Side-chain requirements of a minibinder against a bacterial DUF5615 domain

An exposed strand edge poses a mixed chemical problem. A partner must satisfy its backbone hydrogen bonds while accommodating the side chains around it. On this bacterial DUF5615 domain-containing protein, the site combined such a strand with neighbouring helices and loops, placing arginines beside nonpolar residues. The binder was a 68-residue miniprotein.

Target sequence: MNIKLDENMPTALAEMLLSEGYNVSTVSEENLSGASDALLLEKATEENRLLITFDVDFGNIRTFPFGSHAGIVVFRLRDQRWAVLKEPAKRLVTSGLLERLQRGLAVVDENRVRLRFKGPKK

Starting binder sequence: MLSREERAARRAHAIFPQNSPDRKPGEVDPVIDWREFFQIMRETGVPDTEEGRRRLINRALELIEAAQ

Folding the sequences together gives this model.
């Protein structure tokens, strides 16, 4: 599975993902502005990479429709330090849930993963 | 007395709130709550290993699908 990390993501997250066998690319130059956000997602999509970010604006399904990207995971945490990110990220990776998020959209907080997609057809 | 299926459905509901403020009426926004996830793991005897977590995630997603 191929992943792109937003510039502000801690290096320790990249290390965790690499240790689990993911292919990881980091963005060293992107800003978090709306224009930068659209460009970041376009680059991740062209590379067939799931984007991991702290920018909650990516959680808006009306702006980022399903099928227009290779996957988006937004961490919405009380702060962005590794000490806060570590357990939510670890649970997402070591449960196998992250692999189920390809081409999907998820918003993750300290306790929950909200899967923003249409439910299974019924 | 609740059947096995009814207990499973109630646990899927606890993980998967039916109403999200960000979703249209009638759309389901599945949520996995890790506190409930690990409580279910303890209660069902699934080991807290990567394989056990992966198994329970797959089961939770199946139950969410079946409850719709």
């Amino acid at each position: 599975m191929n992943i792109k990390l937003d510039e502000n993501m801690p290096t320790a997250l990249a290390e965790m993902l690499l240790s689990e066998g993911y292919n990881v690319s980091t963005v060293s130059e992107e800003n978090l502005s709306g224009a930068s956000d659209a460009l970041l997602l376009e680059k991740a999509t062209e590379e067939n990479r799931l984007l991991i970010t702290f920018d909650v604006d990516f959680g808006n399904i009306r702006t980022f429709p399903f099928g227009s990207h290779a996957g988006i995971v937004v961490f919405r945490l009380r702060d962005q330090r590794w000490a806060v990110l570590k357990e939510p990220a670890k649970r997402l990776v070591t449960s196998g849930l992250l692999e189920r998020l390809q081409r999907g959209l998820a918003v993750v907080d300290e306790n929950r993963v909200r899967l923003r997609f249409k439910g299974p057809k019924k | 007395m609740l059947s096995r299926e009814e207990r499973a459905a109630r646990r899927a509901h606890a993980i998967f709130p039916q109403n999200s403020p960000d979703r249209k009426p009638g759309e389901v926004d599945p949520v996995i709550d890790w506190r409930e996830f690990f409580q279910i793991m303890r209660e069902t005897g699934v080991p807290d290993t990567e394989e056990g977590r992966r198994r329970l995630i797959n089961r939770a997603l199946e139950l969410i699908e079946a409850a719709q």

All structures and binding effects described here were computed, and none was measured at the bench. Each candidate was built from, and compared with, the best design so far, termed the baseline. Changes always refer to the binder.

1. Phe38Gln and Leu61Glu altered the binder's second and third helices, where Phe38 had packed against target Arg91 and Leu61 against target Arg100. The pair was predicted to impair binding. No reliable pose emerged, perhaps because nonpolar packing had been removed, although neither change could be blamed individually.

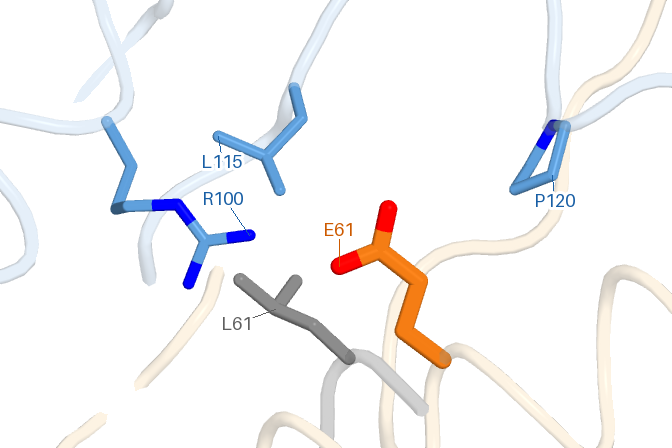
Leu61Glu is superimposed on the earlier pose near target Arg100, Leu115 and Pro120, with the old side chain gray, the new one orange and target residues blue. Each close-up shows one of several predicted models, with close polar atoms joined by dashes; some don't hold up in repeat predictions, and the text doesn't count them.

2. Arg35Trp replaced a second-helix residue touching target Asn111, and Gln68Tyr replaced the terminal residue touching target Pro120. Predicted binding was essentially unchanged. Neither aromatic ring found a lasting partner, while a binder loop gained contacts with target Arg62. The original contacts appeared dispensable or readily offset.

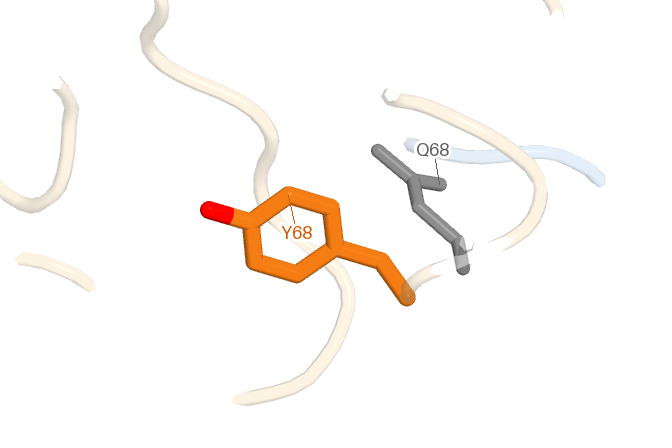
Gln68Tyr is shown with the old binder superimposed on the new pose and no target residue near enough to draw.

3. Pro30Ala changed a strand residue that packed on target Leu115 and hydrogen-bonded to its backbone, while Arg53Glu changed a third-helix residue resting on target Ser95. The candidate came out ahead in the prediction and became the baseline. Ala30 kept the backbone bond, and Glu53 only grazed target Thr94. Binder Gly26 and Val28 gained backbone bonds to target Gly119 and Phe117, and binder Glu27 met target Phe66. Removing proline's constraint may have let the strand pair further, although this candidate could not separate the changes.

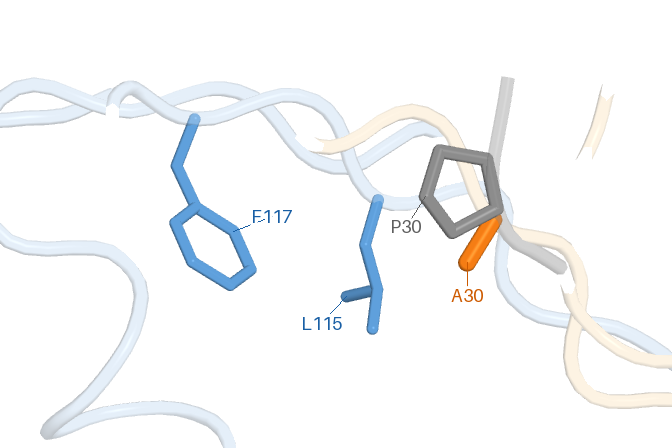
Pro30Ala is shown beside target Leu115 and Phe117.

4. Glu27Asn shortened and neutralized a strand residue that lay against target Phe66. The change was predicted to impair binding. Asn27 merely brushed Phe66 and target residues 117 to 119, suggesting that it was too short to pack well.

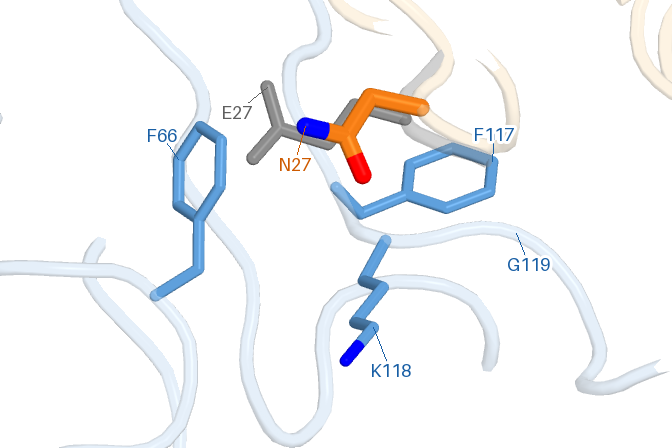
Glu27Asn is shown with target Phe66, Phe117, Lys118 and Gly119.

5. Leu61Glu was next made alone, again replacing the leucine against target Arg100. It came out far behind in the prediction, with no dependable pose. Although glutamate might have paired with arginine, the position apparently needed a nonpolar group, and burying a carboxylate is costly.

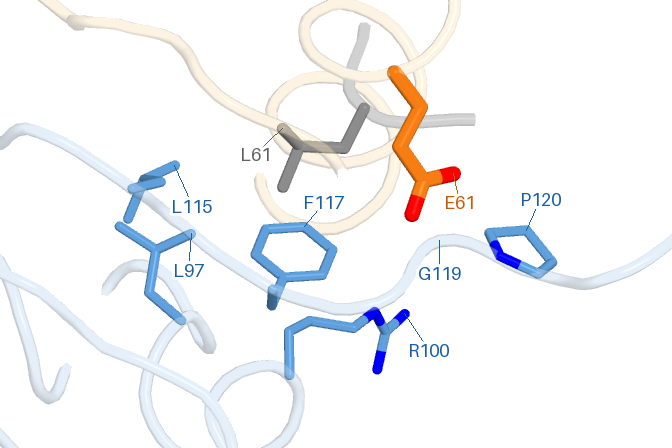
Leu61Glu is shown among target Leu97, Arg100, Leu115 and Phe117.

6. Arg54Leu and Glu62Arg both lay in the third helix. Arg54 had hydrogen-bonded to the backbone of target Thr94 and packed on target Ser95, whereas Glu62 had only skimmed target Arg100. Together they were predicted to impair binding. Leu54 made glancing contact with target Ser95 and Gly96, and Arg62 had no stable partner. Either the lost hydrogen bond or added positive charge near Arg100 could have been responsible.

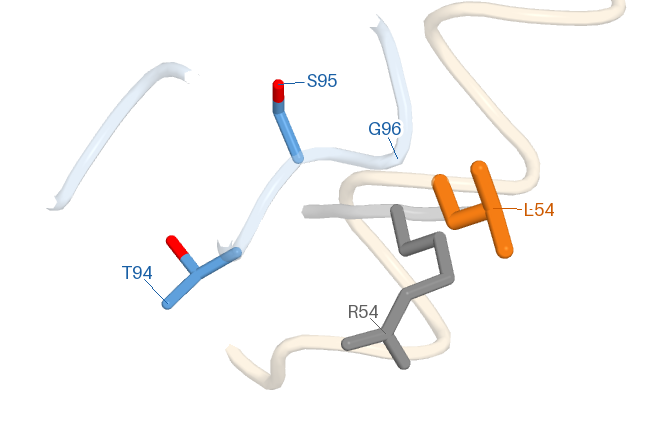
Arg54Leu is shown near target Thr94, Ser95 and Gly96.

7. Ile32Tyr enlarged a strand residue that packed on target Leu97 and Leu115 and paired with the backbone of target Val113. This candidate came out behind in the prediction. Tyr32 kept the backbone bond and Leu97 contact but packed on Val113 instead of Leu115, while binder Trp34 lost its contacts with Leu97 and Val113. The ring probably crowded this nonpolar patch.

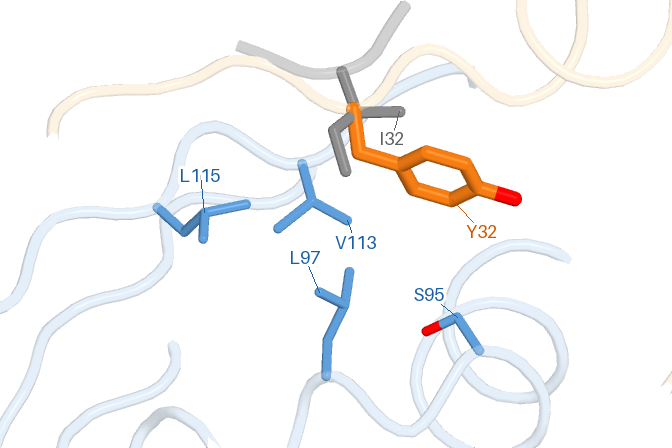
Ile32Tyr is shown with target Ser95, Leu97, Val113 and Leu115.

8. Glu27His revisited the strand position against target Phe66. The prediction placed it level with the baseline, which was retained. His27 packed on both Phe66 and target Lys118. Considered with the asparagine result, this suggested that packing surface mattered more here than negative charge.

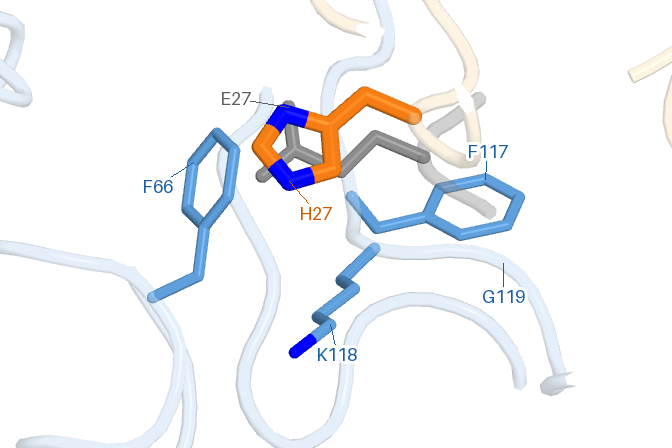
Glu27His is shown with target Phe66, Phe117, Lys118 and Gly119.

9. Ser20Gln lengthened a loop residue hydrogen-bonded to target Arg114, and Arg35Gln shortened the helical residue against target Asn111. Binding was predicted to be impaired. Gln20 kept the hydrogen bond and added packing on Arg114, whereas Gln35 scarcely reached Asn111. These contacts did not clearly explain the decline.

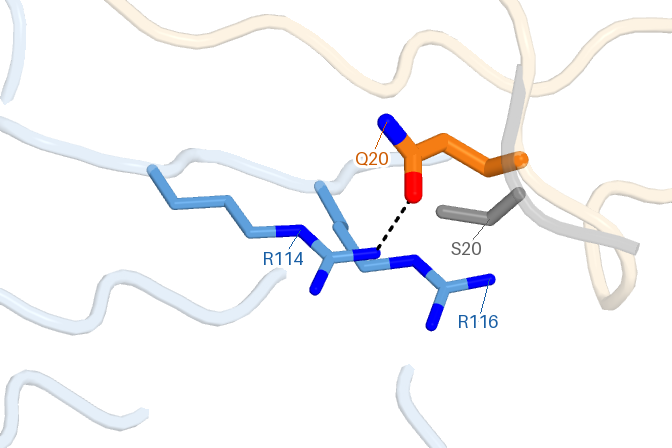
Ser20Gln is shown beside target Arg114 and Arg116.

10. Val31Leu extended a strand side chain lying against target Arg112 and Arg114. It was predicted to improve binding and was carried forward. Leu31 kept the same partners, so the likely benefit was fuller coverage of the arginines' hydrocarbon stems.

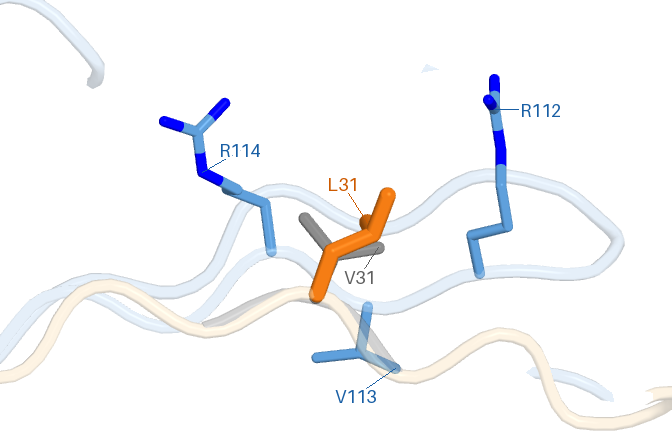
Val31Leu is shown against target Arg112, Val113 and Arg114.

11. Ala12Met altered a first-helix position with no persistent target contact, and Asn58Ala removed a third-helix side chain hydrogen-bonded to target Arg100. The pair came out ahead in the prediction, and both changes entered the baseline. Met12 remained off the interface, and Ala58 hardly touched Arg100. Alanine's preference for helices may have helped, but neither change was tested alone.

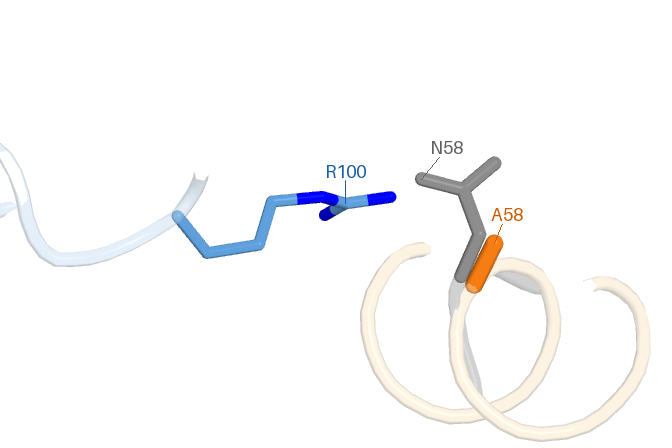
Asn58Ala is shown near target Arg100.

12. Asn19Arg changed a loop residue without a regular target partner, while Phe38Tyr added a hydroxyl to the ring against target Arg91. The prediction put this candidate behind. Arg19 found no partner either, and Tyr38 largely lost its packing. The hydroxyl may have fitted poorly, although extra positive charge near a basic site was another possible cause.

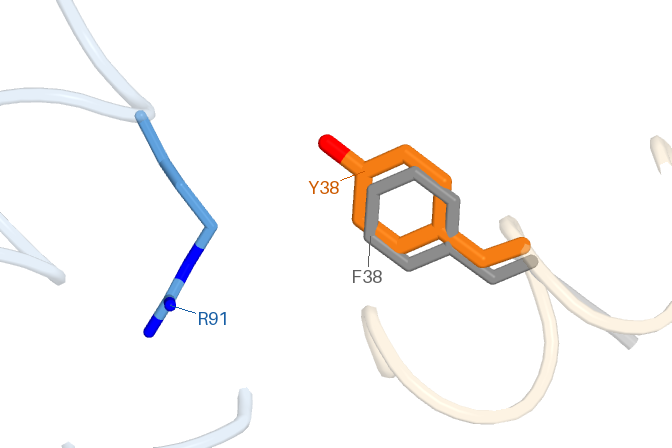
Phe38Tyr is shown beside target Arg91.

13. Gly52Thr added a side chain at a third-helix position lacking steady target contact. It made no appreciable difference to predicted binding and was not kept. Thr52 also stayed clear of the target, which probably explained the tolerance.

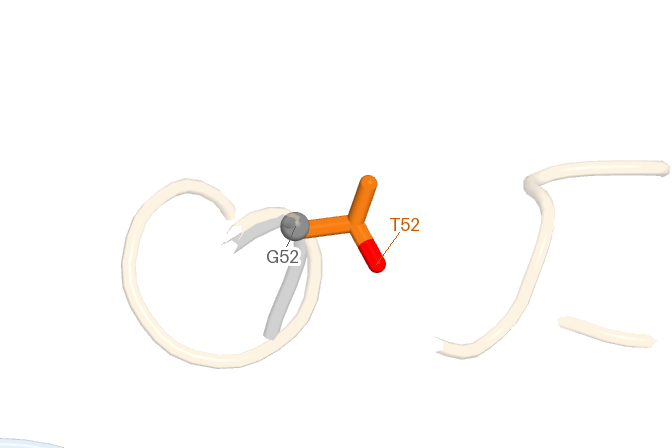
Gly52Thr is shown with no target residue within drawing distance.

14. Glu53Arg restored the original third-helix residue in place of a glutamate that by then had no consistent target contact. Predicted binding stayed about the same, and Glu53 remained in the baseline. Arg53 likewise lacked a partner. This reversal, albeit in a later background, pointed to Pro30Ala as the source of the gain in candidate 3.

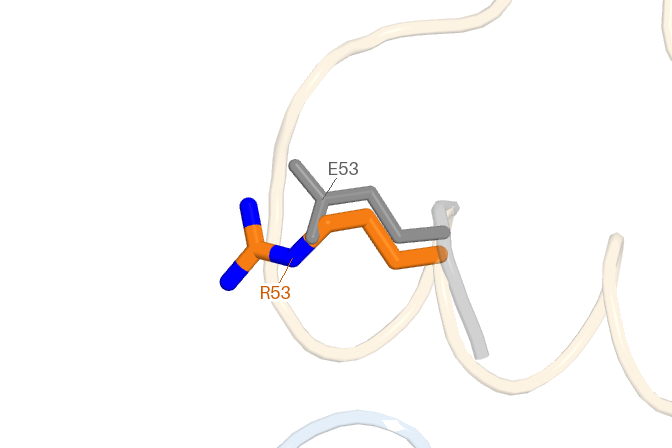
Glu53Arg is shown with no target residue close enough to include.

15. Asp22Tyr removed a loop salt bridge to target Arg116, and Ile57Gln replaced a third-helix residue packed on target Ser95 and Leu97. The combination was predicted to impair binding severely. No trustworthy pose was obtained. Losing either the charge pair or the nonpolar packing could have accounted for this.

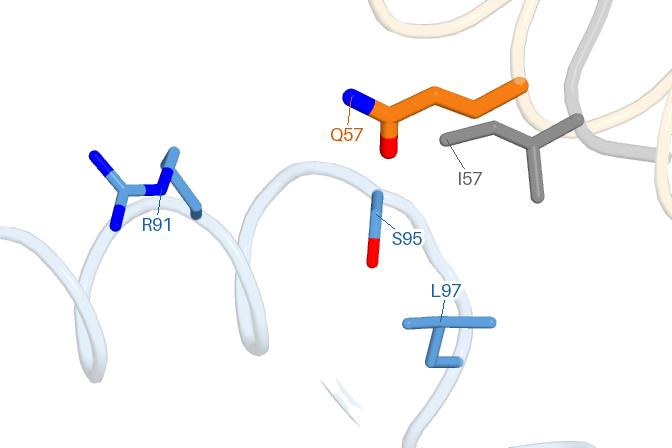
Ile57Gln is shown near target Arg91, Ser95 and Leu97.

16. Ala30Met enlarged the strand residue paired with the backbone of target Leu115. It came out behind in the prediction. The backbone bond survived, but binder Ile32 lost its packing on Leu115, and binder Gln18 lost contact with target Arg114. Set beside proline and alanine, methionine suggested that the position suited a small residue that left the backbone unconstrained.

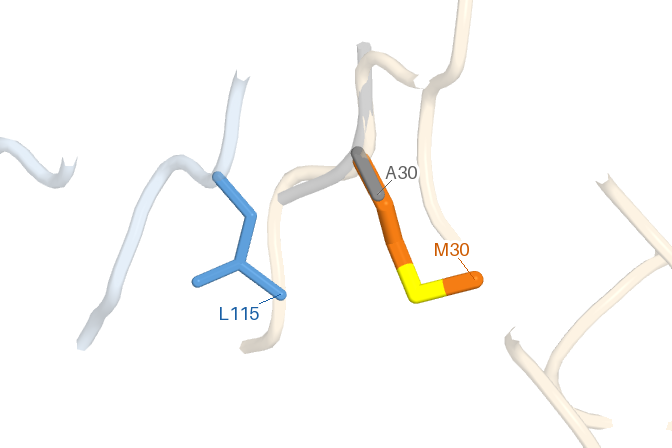
Ala30Met is shown beside target Leu115.

17. Glu27Arg and Asp29Trp removed acidic groups from the strand, where Glu27 had packed on target Phe66 and Asp29 had formed salt bridges with target Arg114 and Arg116. The candidate fell far behind in the prediction. Arg27 still touched Phe66 and Trp29 lay against both arginines, but the salt bridges were gone. Packing probably could not replace charge complementarity, although the new positive charge may also have contributed.

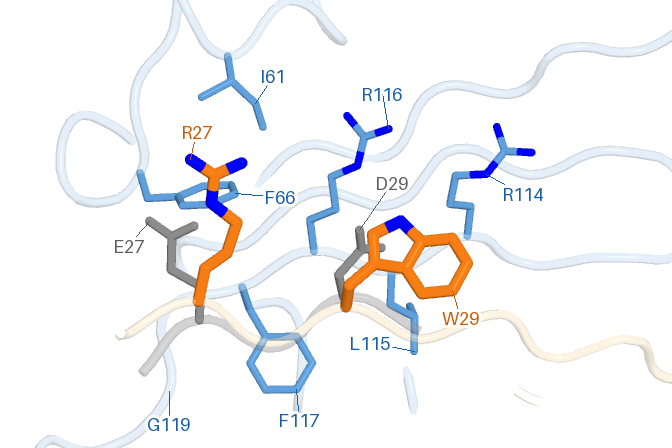
Asp29Trp and Glu27Arg are shown with target Phe66, Arg114, Arg116 and Phe117.

The best design overall was candidate 11, which carried Ala12Met, Pro30Ala, Val31Leu, Arg53Glu and Asn58Ala. It came out far ahead of the starting binder in the prediction, and its interface was modelled with confidence.

Final binder sequence: MLSREERAARRMHAIFPQNSPDRKPGEVDALIDWREFFQIMRETGVPDTEEGERRLIARALELIEAAQ

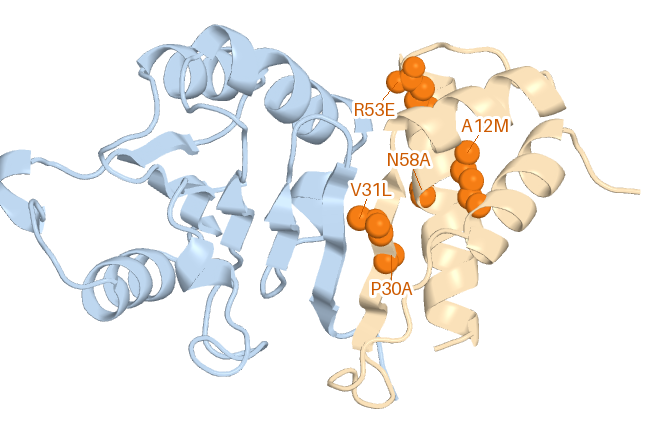
The final complex is shown with the target pale blue, the binder pale orange and side chains differing from the start as orange spheres.

The predictions favored a binder whose residues 26 to 32 paired backbone to backbone with target residues 113 to 119. Along this stretch they preferred alanine at position 30, leucine at 31 over target Arg112 and Arg114, and isoleucine at 32 against target Leu97 and Leu115. Glutamate or histidine at 27 served against target Phe66. The helices supplied nonpolar packing through Trp34, Phe38, Ile57 and especially Leu61, covering target Arg91, Leu97 and Arg100. Binder Asp22 and Asp29 complemented target Arg116 and Arg114, although the evidence for these aspartates, Phe38 and Ile57 came from paired changes, and Trp34 was never varied. Positions 52 and 53 tolerated the substitutions tried.

The predictions argued against glutamate at 61, tyrosine at 32, asparagine at 27, proline or methionine at 30, and trading away the acidic groups that faced the target's arginines. Overall, they favored continuous strand pairing, closely fitted nonpolar side chains, and negative charge placed where it could form salt bridges without displacing that packing.